A binder for this site has to cover greasy side chains while satisfying the charges scattered among them. The target, a UspA domain-containing protein from unclassified Gammaproteobacteria, presents aromatic and aliphatic groups on a helix, a strand and nearby loops, mixed with several carboxylates and an arginine. The effects on binding described here, like the structures, come from a model, and experiments could tell another story.

Target sequence: MTNYLVPIDLAEEEFSEKVVGTAVQMATGVEDAQIYLMTVIPGIPAGIDVRYAVRGEMHGSADYPLQEWKEEMSKRLGGFAAEHVPQSMRAGTVVRNGTVYREIVEVAKDLDIGQIVMGAHSPTLADFLLGPNSARVARHAGCTVTVVREK

Starting minibinder: SEERKSKLRVLVISYIAAINFSPDKDYAEFVAEKIKKEFPDSDVAKMVAKLDVGKPLSKEEIEELYKLASQ

Here is the predicted structure of the unmutated complex.
């Protein structure tokens, strides 16, 4: 079974379609290929204990509705997966919050990912959420990292 | 539509994170411009146009942004 992890930025859905499409093309013809999509809310809201937020747990009084926001992101990410990932390869979706590259590397380890497929900086795109992180993911990941360019 | 409202809420979450949680003025401006371009008649876009991405959002401003995105 070959597991793919595709981090995307839901604020950049057009480019995310290209990144996911590349992963689907790569997985086509691979027996038992499975694709996970993920997104990261960068940083930690004030008033949240970082140890518990990393585990997806919320303890005590949070100043922000982080769980509600993660559910909203999860709903939109699930719809994106349903639209762009064939059902036979659609393994699931993951929403994290924290340091973007660290969350990606941690999820890749936890899900035994064989290949991360993610976007890179493009001269026609500003250097945003995922672009700056691709080099750090490639350095720290224990698996193959494929970097998708706009063109 | 509910799909457009969901998209707006996701953009608002990204905007708030880019200003308050992991400050990034260039990304915050990118998200702000996307809100204004894709939702030009929304109350969210009107509010975002008045805000300074270099200044932390108050709790009240965060609540207002998300409330407007949920209407």
């Amino acid at each position: 079974m070959t597991n793919y992890l595709v981090p995307i930025d839901l604020a950049e859905e057009e480019f995310s379609e290209k990144v996911v499409g590349t992963a689907v093309q790569m997985a086509t013809g691979v027996e038992d290929a499975q694709i996970y999509l993920m997104t990261v809310i960068p940083g930690i809201p004030a008033g949240i204990d970082v140890r518990y937020a990393v585990r997806g747990e919320m303890h005590g009084s949070a100043d922000y509705p982080l769980q509600e926001w993660k559910e909203e992101m999860s709903k939109r990410l699930g719809g994106f997966a349903a639209e762009h990932v064939p059902q036979s390869m659609r393994a699931g979706t993951v929403v994290r919050n924290g340091t973007v590259y660290r969350e990606i590397v941690e999820v890749a380890k936890d899900l035994d990912i064989g290949q991360i497929v993610m976007g890179a900086h493009s001269p026609t795109l500003a250097d945003f959420l995922l672009g700056p992180n691709s080099a750090r993911v490639a350095r720290h990941a224990g698996c193959t990292v494929t970097v998708v360019r706009e063109k | 539509s509910e799909e457009r409202k969901s998209k707006l809420r996701v953009l608002v979450i990204s905007y708030i994170a880019a200003i308050n949680f992991s400050p990034d003025k260039d990304y915050a401006e990118f998200v702000a411009e996307k809100i204004k371009k894709e939702f030009p008649d929304s109350d969210v876009a009107k509010m975002v146009a008045k805000l300074d991405v270099g200044k932390p959002l108050s709790k009240e401003e965060i609540e207002e942004l998300y409330k407007l995105a949920s209407q």

The binder's first helix lays V10, I13, I16, A17 and F21 along the target, from L10 and M73 to W69 and P42, while binder S6 and R9 engage target E72. The second helix reaches the target's loops, and the fourth meets target Y64 and W69. Each round tests a binder mutation against the reference, the best design so far.

We begin with P23->G, which comes out far behind in the prediction. This loop proline has no steady contact with the target, yet with glycine the model finds no reliable pose. Contacts cannot explain the loss; perhaps proline's rigidity holds the loop after the first helix in shape.

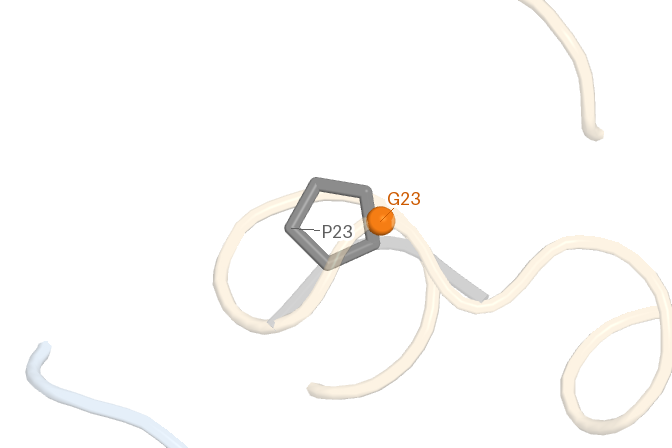
P23->G laid onto the reference pose, with no target residue near enough to draw; close-ups show the old side chain in gray, the new in orange and target residues in blue. Each close-up shows one of several predicted models, with close polar atoms joined by dashes; a bond that most other predictions lack is treated as absent in the text.

With I62->L, in the fourth helix, predicted affinity falls. Isoleucine rests against target Y64 and W69, whereas leucine only grazes W69, and the binder also loses contact with target P45, F128 and L129, though it gains P123. The side chains are isomers, so the position of the branch probably matters.

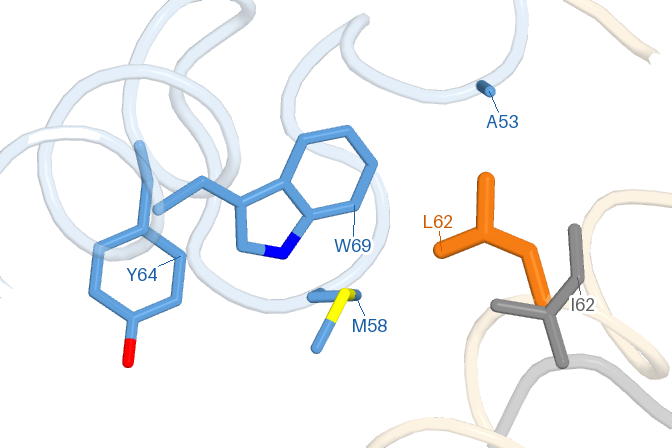
I62->L with target Y64 and W69.

F30->Q, in the second helix, leaves predicted binding about level. The ring lies against target E12 and F128, while glutamine just brushes E12. Evidently this packing contributes little, and the reference stays.

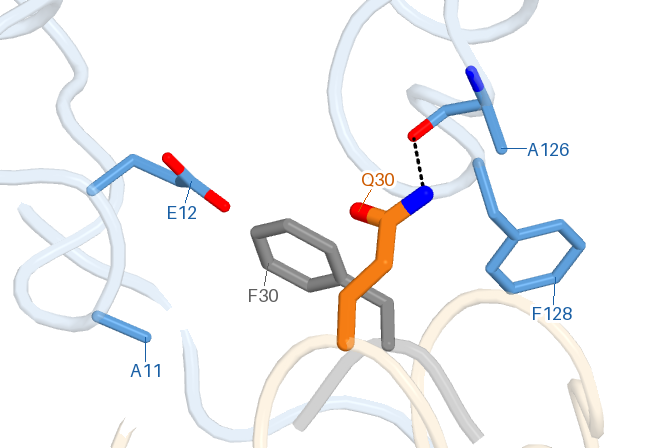
F30->Q with target E12 and F128.

R9->N is predicted to weaken binding sharply. This first-helix arginine lies along target E72 and forms a salt bridge with it. Short, neutral asparagine hardly reaches the glutamate; the pose shifts, and binder E3 loses its backbone hydrogen bond to target R76.

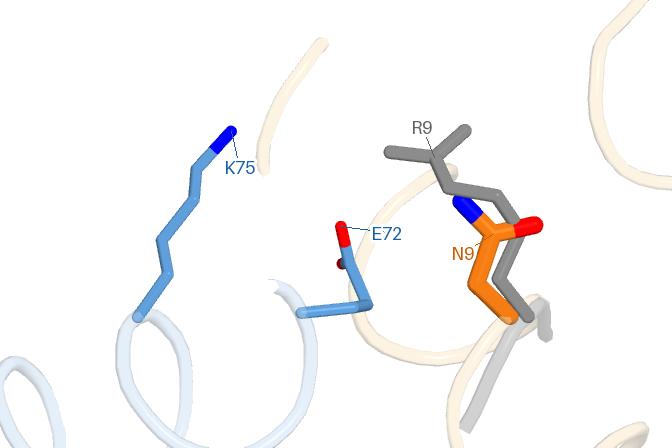
R9->N with target E72 and K75.

At the same position, R9->Y also falls far behind in the prediction. Tyrosine offers more reach than asparagine but cannot form the salt bridge, and no dependable pose emerges. Together the two mutations suggest that target E72 needs a long, positively charged partner.

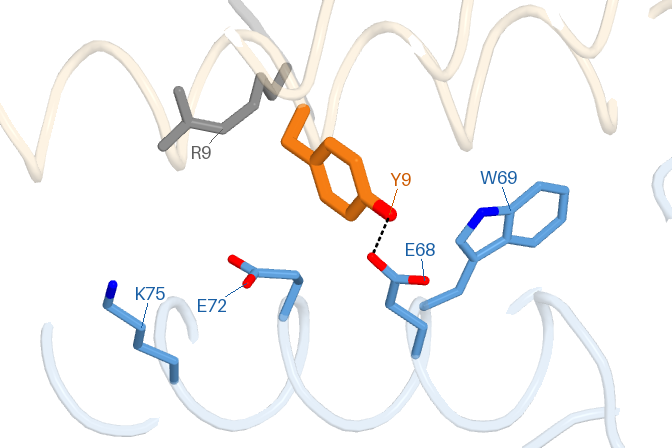
R9->Y with target E68, W69, E72 and K75.

F21->A is expected to hurt badly. At the end of the first helix, phenylalanine spreads over target G43, I44, P45, Y64 and W69. With only a methyl group there, the binder cannot be placed with confidence. Lost packing may contribute, though one substitution cannot show that the ring is required.

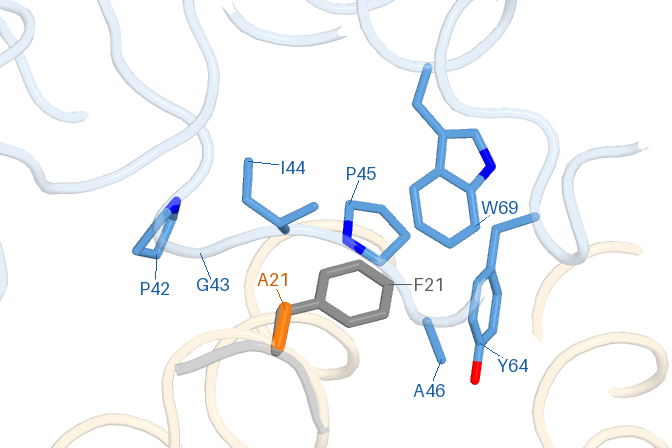
F21->A on the reference pose, with target G43, I44, P45, Y64 and W69.

Y66->W comes out ahead in the prediction. In the fourth helix, tyrosine touches only target W69. Tryptophan keeps that contact, extends to P65 and E72, and hydrogen bonds to E68. Its broad ring and NH donor plausibly suit a patch that mixes nonpolar surface with carboxylates, outweighing contacts lost with target P45 and A11. This design becomes the reference.

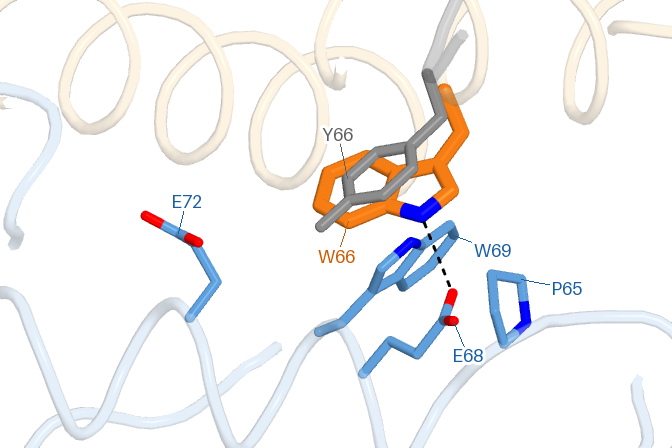
Y66->W with target P65, E68, W69 and E72.

Predicted affinity falls steeply with D24->N. The aspartate has no lasting contact with the target, yet the amide leaves the pose uncertain. The interface offers no explanation, although the carboxylate may stabilize the binder's own loop.

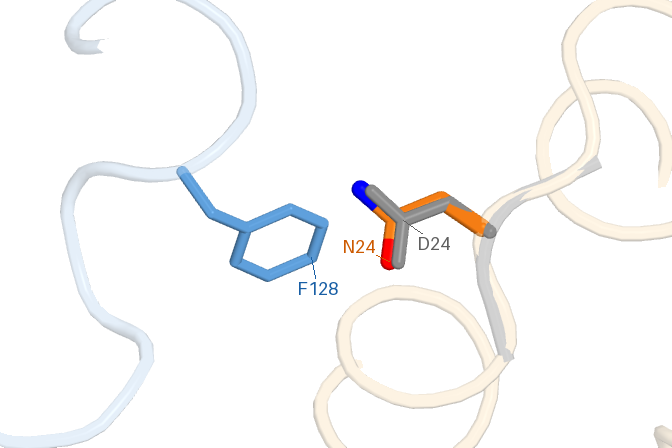
D24->N on the reference pose, with target F128.

S6->K is predicted to weaken binding greatly. Serine, early in the first helix, hydrogen bonds to target E72. Lysine might seem a natural partner for glutamate, but it yields no convincing pose, possibly because it is too long for the space.

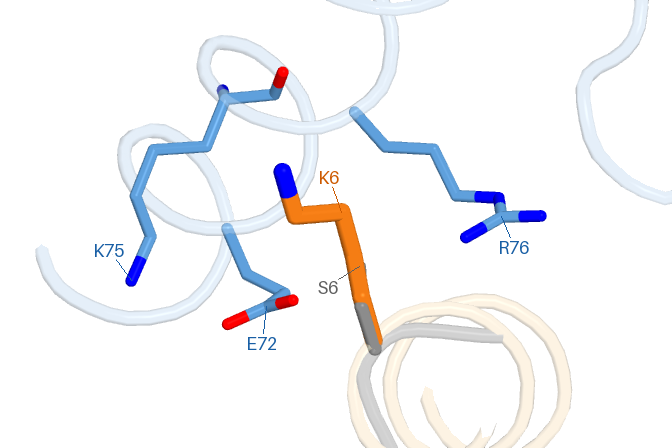
S6->K on the reference pose, with target E72, K75 and R76.

S6->N likewise comes out far behind in the prediction. Asparagine can donate hydrogen bonds, yet the model again fails to settle on a pose. Since both replacements are larger than serine, the likely need is a small group that meets target E72 at close range.

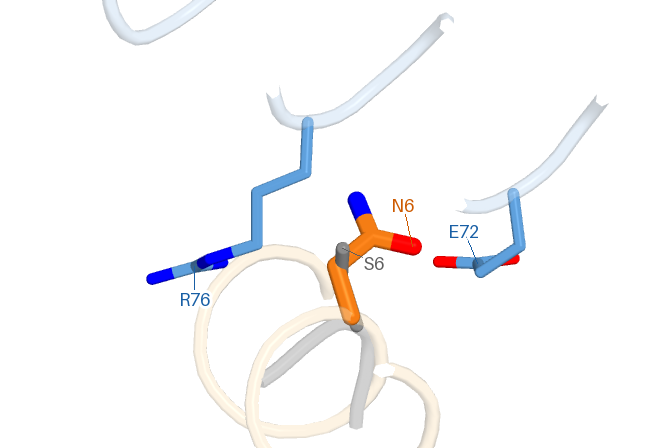
S6->N on the reference pose, with target E72 and R76.

S14->D is expected to hurt a great deal. This first-helix serine only skims target A11 and M73, but aspartate brings a negative charge close to target D9. Repulsion is the probable cause: even a lightly used position has to respect nearby charges.

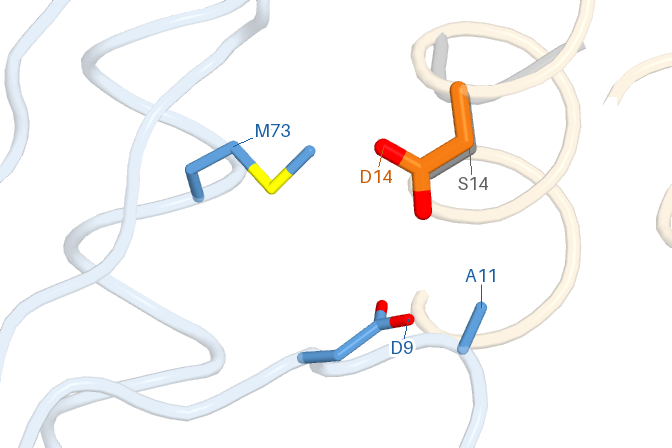
S14->D with target D9, A11 and M73.

For I13->H, predicted affinity drops heavily. Isoleucine sits mid-helix among target I41, W69, E72 and M73, a largely nonpolar pocket. Histidine gives no trustworthy pose, presumably because its flat, polar ring fits poorly and is costly to bury.

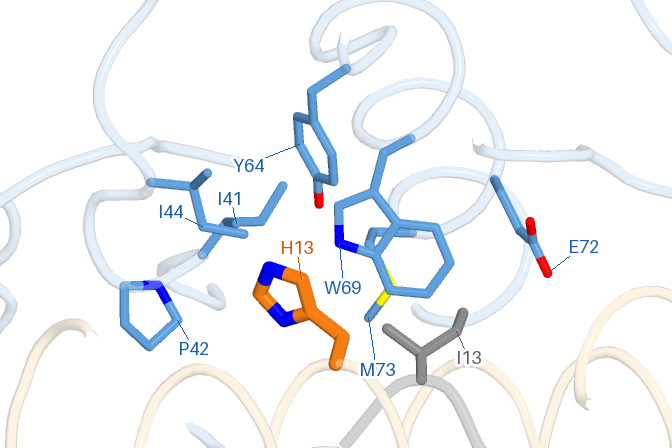
I13->H with target I41, W69, E72 and M73.

Y27->T is predicted to weaken binding. From the second helix, tyrosine hydrogen bonds to target D9, whereas threonine rests against P123 instead. Both carry a hydroxyl, but apparently only tyrosine holds it far enough out to reach the aspartate.

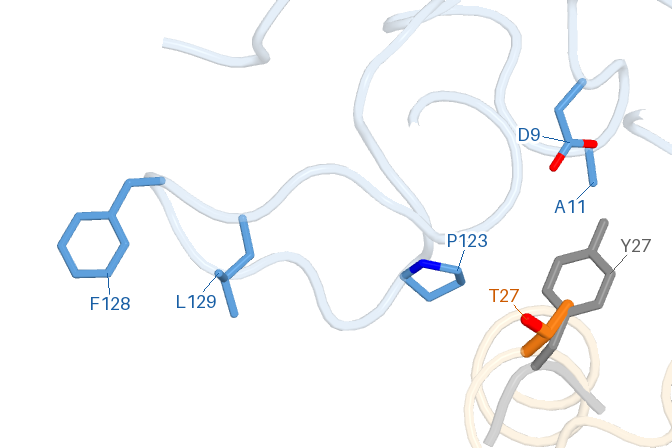
Y27->T with target D9, P123, F128 and L129.

K7->Q comes out behind in the prediction. In the reference, this first-helix lysine makes only glancing contact with target R76. Glutamine lies more closely against it, but binder E3 loses its salt bridge to that arginine. The new packing seems a poor trade for the ion pair.

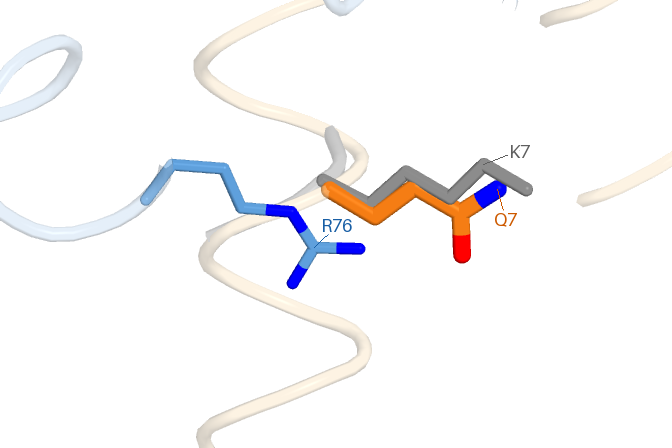
K7->Q with target R76.

With F21->G, predicted affinity rises. Glycine gives up the ring's packing against target G43, I44, Y64 and W69, and only skims P42, G43 and I44. Its neighbors gain, however: binder S22 forms a backbone-to-backbone hydrogen bond with target P42, and binder N20 settles against target Y64. Binder W66 also packs against target E68, although I62 leaves target W69.

Why does glycine differ from alanine, which also removes the ring? It may permit a closer approach or a backbone shape that a methyl group obstructs. Alanine was tested before W66 arrived, so the comparison is imperfect. The design with G21 and W66 is now the reference.

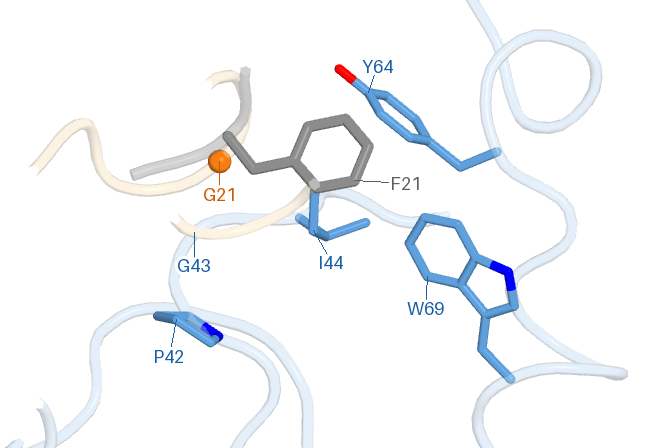
F21->G with target P42, G43, I44, Y64 and W69.

K59->F is expected to hurt severely. This fourth-helix lysine scarcely meets target D63, while phenylalanine packs against target Y52 and Y64, and binder I62 regains target W69. But binder N20 loses target Y64, and S22 loses both its hydrogen bond and its packing with target P42. The added aromatic contact appears to displace more valuable interactions.

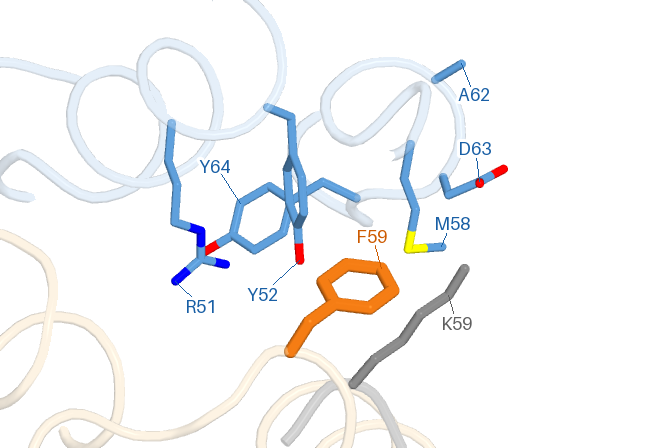
K59->F with target Y52, D63 and Y64.

F30->L makes no appreciable difference to predicted affinity. Leucine exchanges the ring's contacts with target E12 and F128 for P123, and binder Y27 slips off target F128 and L129. As with glutamine, packing at this edge seems negotiable, and the reference keeps F30.

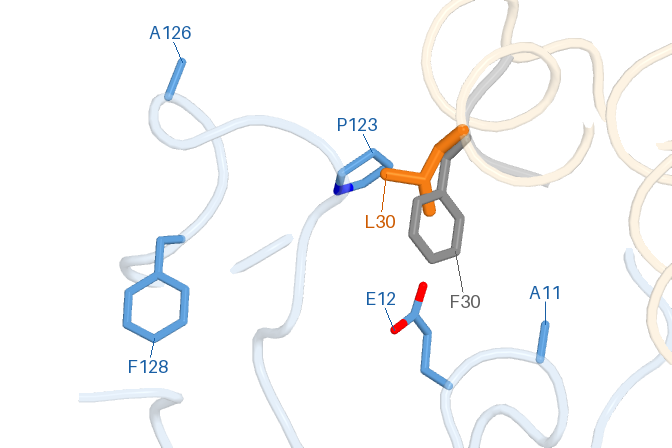
F30->L with target E12, P123 and F128.

The best design overall carries F21->G/Y66->W. It comes out far ahead of the start in the prediction, with a confidently modelled interface.

Final minibinder: SEERKSKLRVLVISYIAAINGSPDKDYAEFVAEKIKKEFPDSDVAKMVAKLDVGKPLSKEEIEELWKLASQ

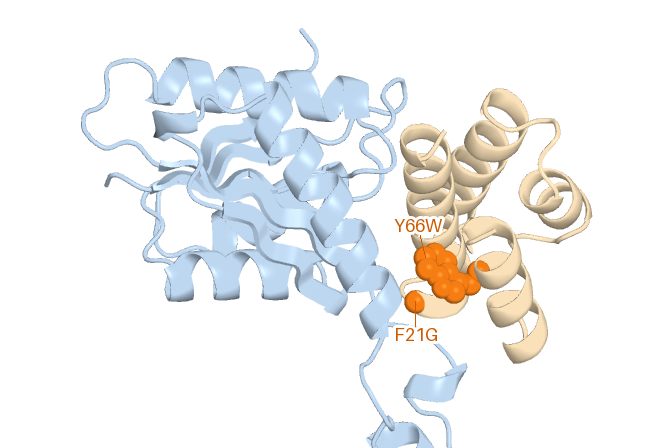
The final complex, with the target in pale blue, the binder in pale orange and the changed positions 21 and 66 as orange spheres.

For this target, the predictions favor a nonpolar helix face flanked by precisely placed polar groups. Binder I13 fills the pocket by target I41, W69 and M73, supported by V10, I16 and A17, which were not varied. Target E72 prefers a small hydrogen-bonding serine at binder position 6 and a long, positive arginine at 9. Target R76 pairs with binder E3, apparently helped by keeping K7, and target D9 suits the long-reaching hydroxyl of binder Y27.

Around target Y64 and W69, the favored binder residues are beta-branched isoleucine at 62 and tryptophan at 66, whose ring also hydrogen bonds to target E68. Glycine at binder position 21 appears to let the backbone meet target P42, and the adjoining loop fares best with P23 and D24 intact. Binder position 30 tolerates both substitutes tried.

The predictions argue against a negative charge near target D9, a polar ring in the central pocket, larger side chains at binder position 6, loss of the charge at 9, alanine at 21, and an aromatic at 59 that gains its own contacts at the expense of those with target P42.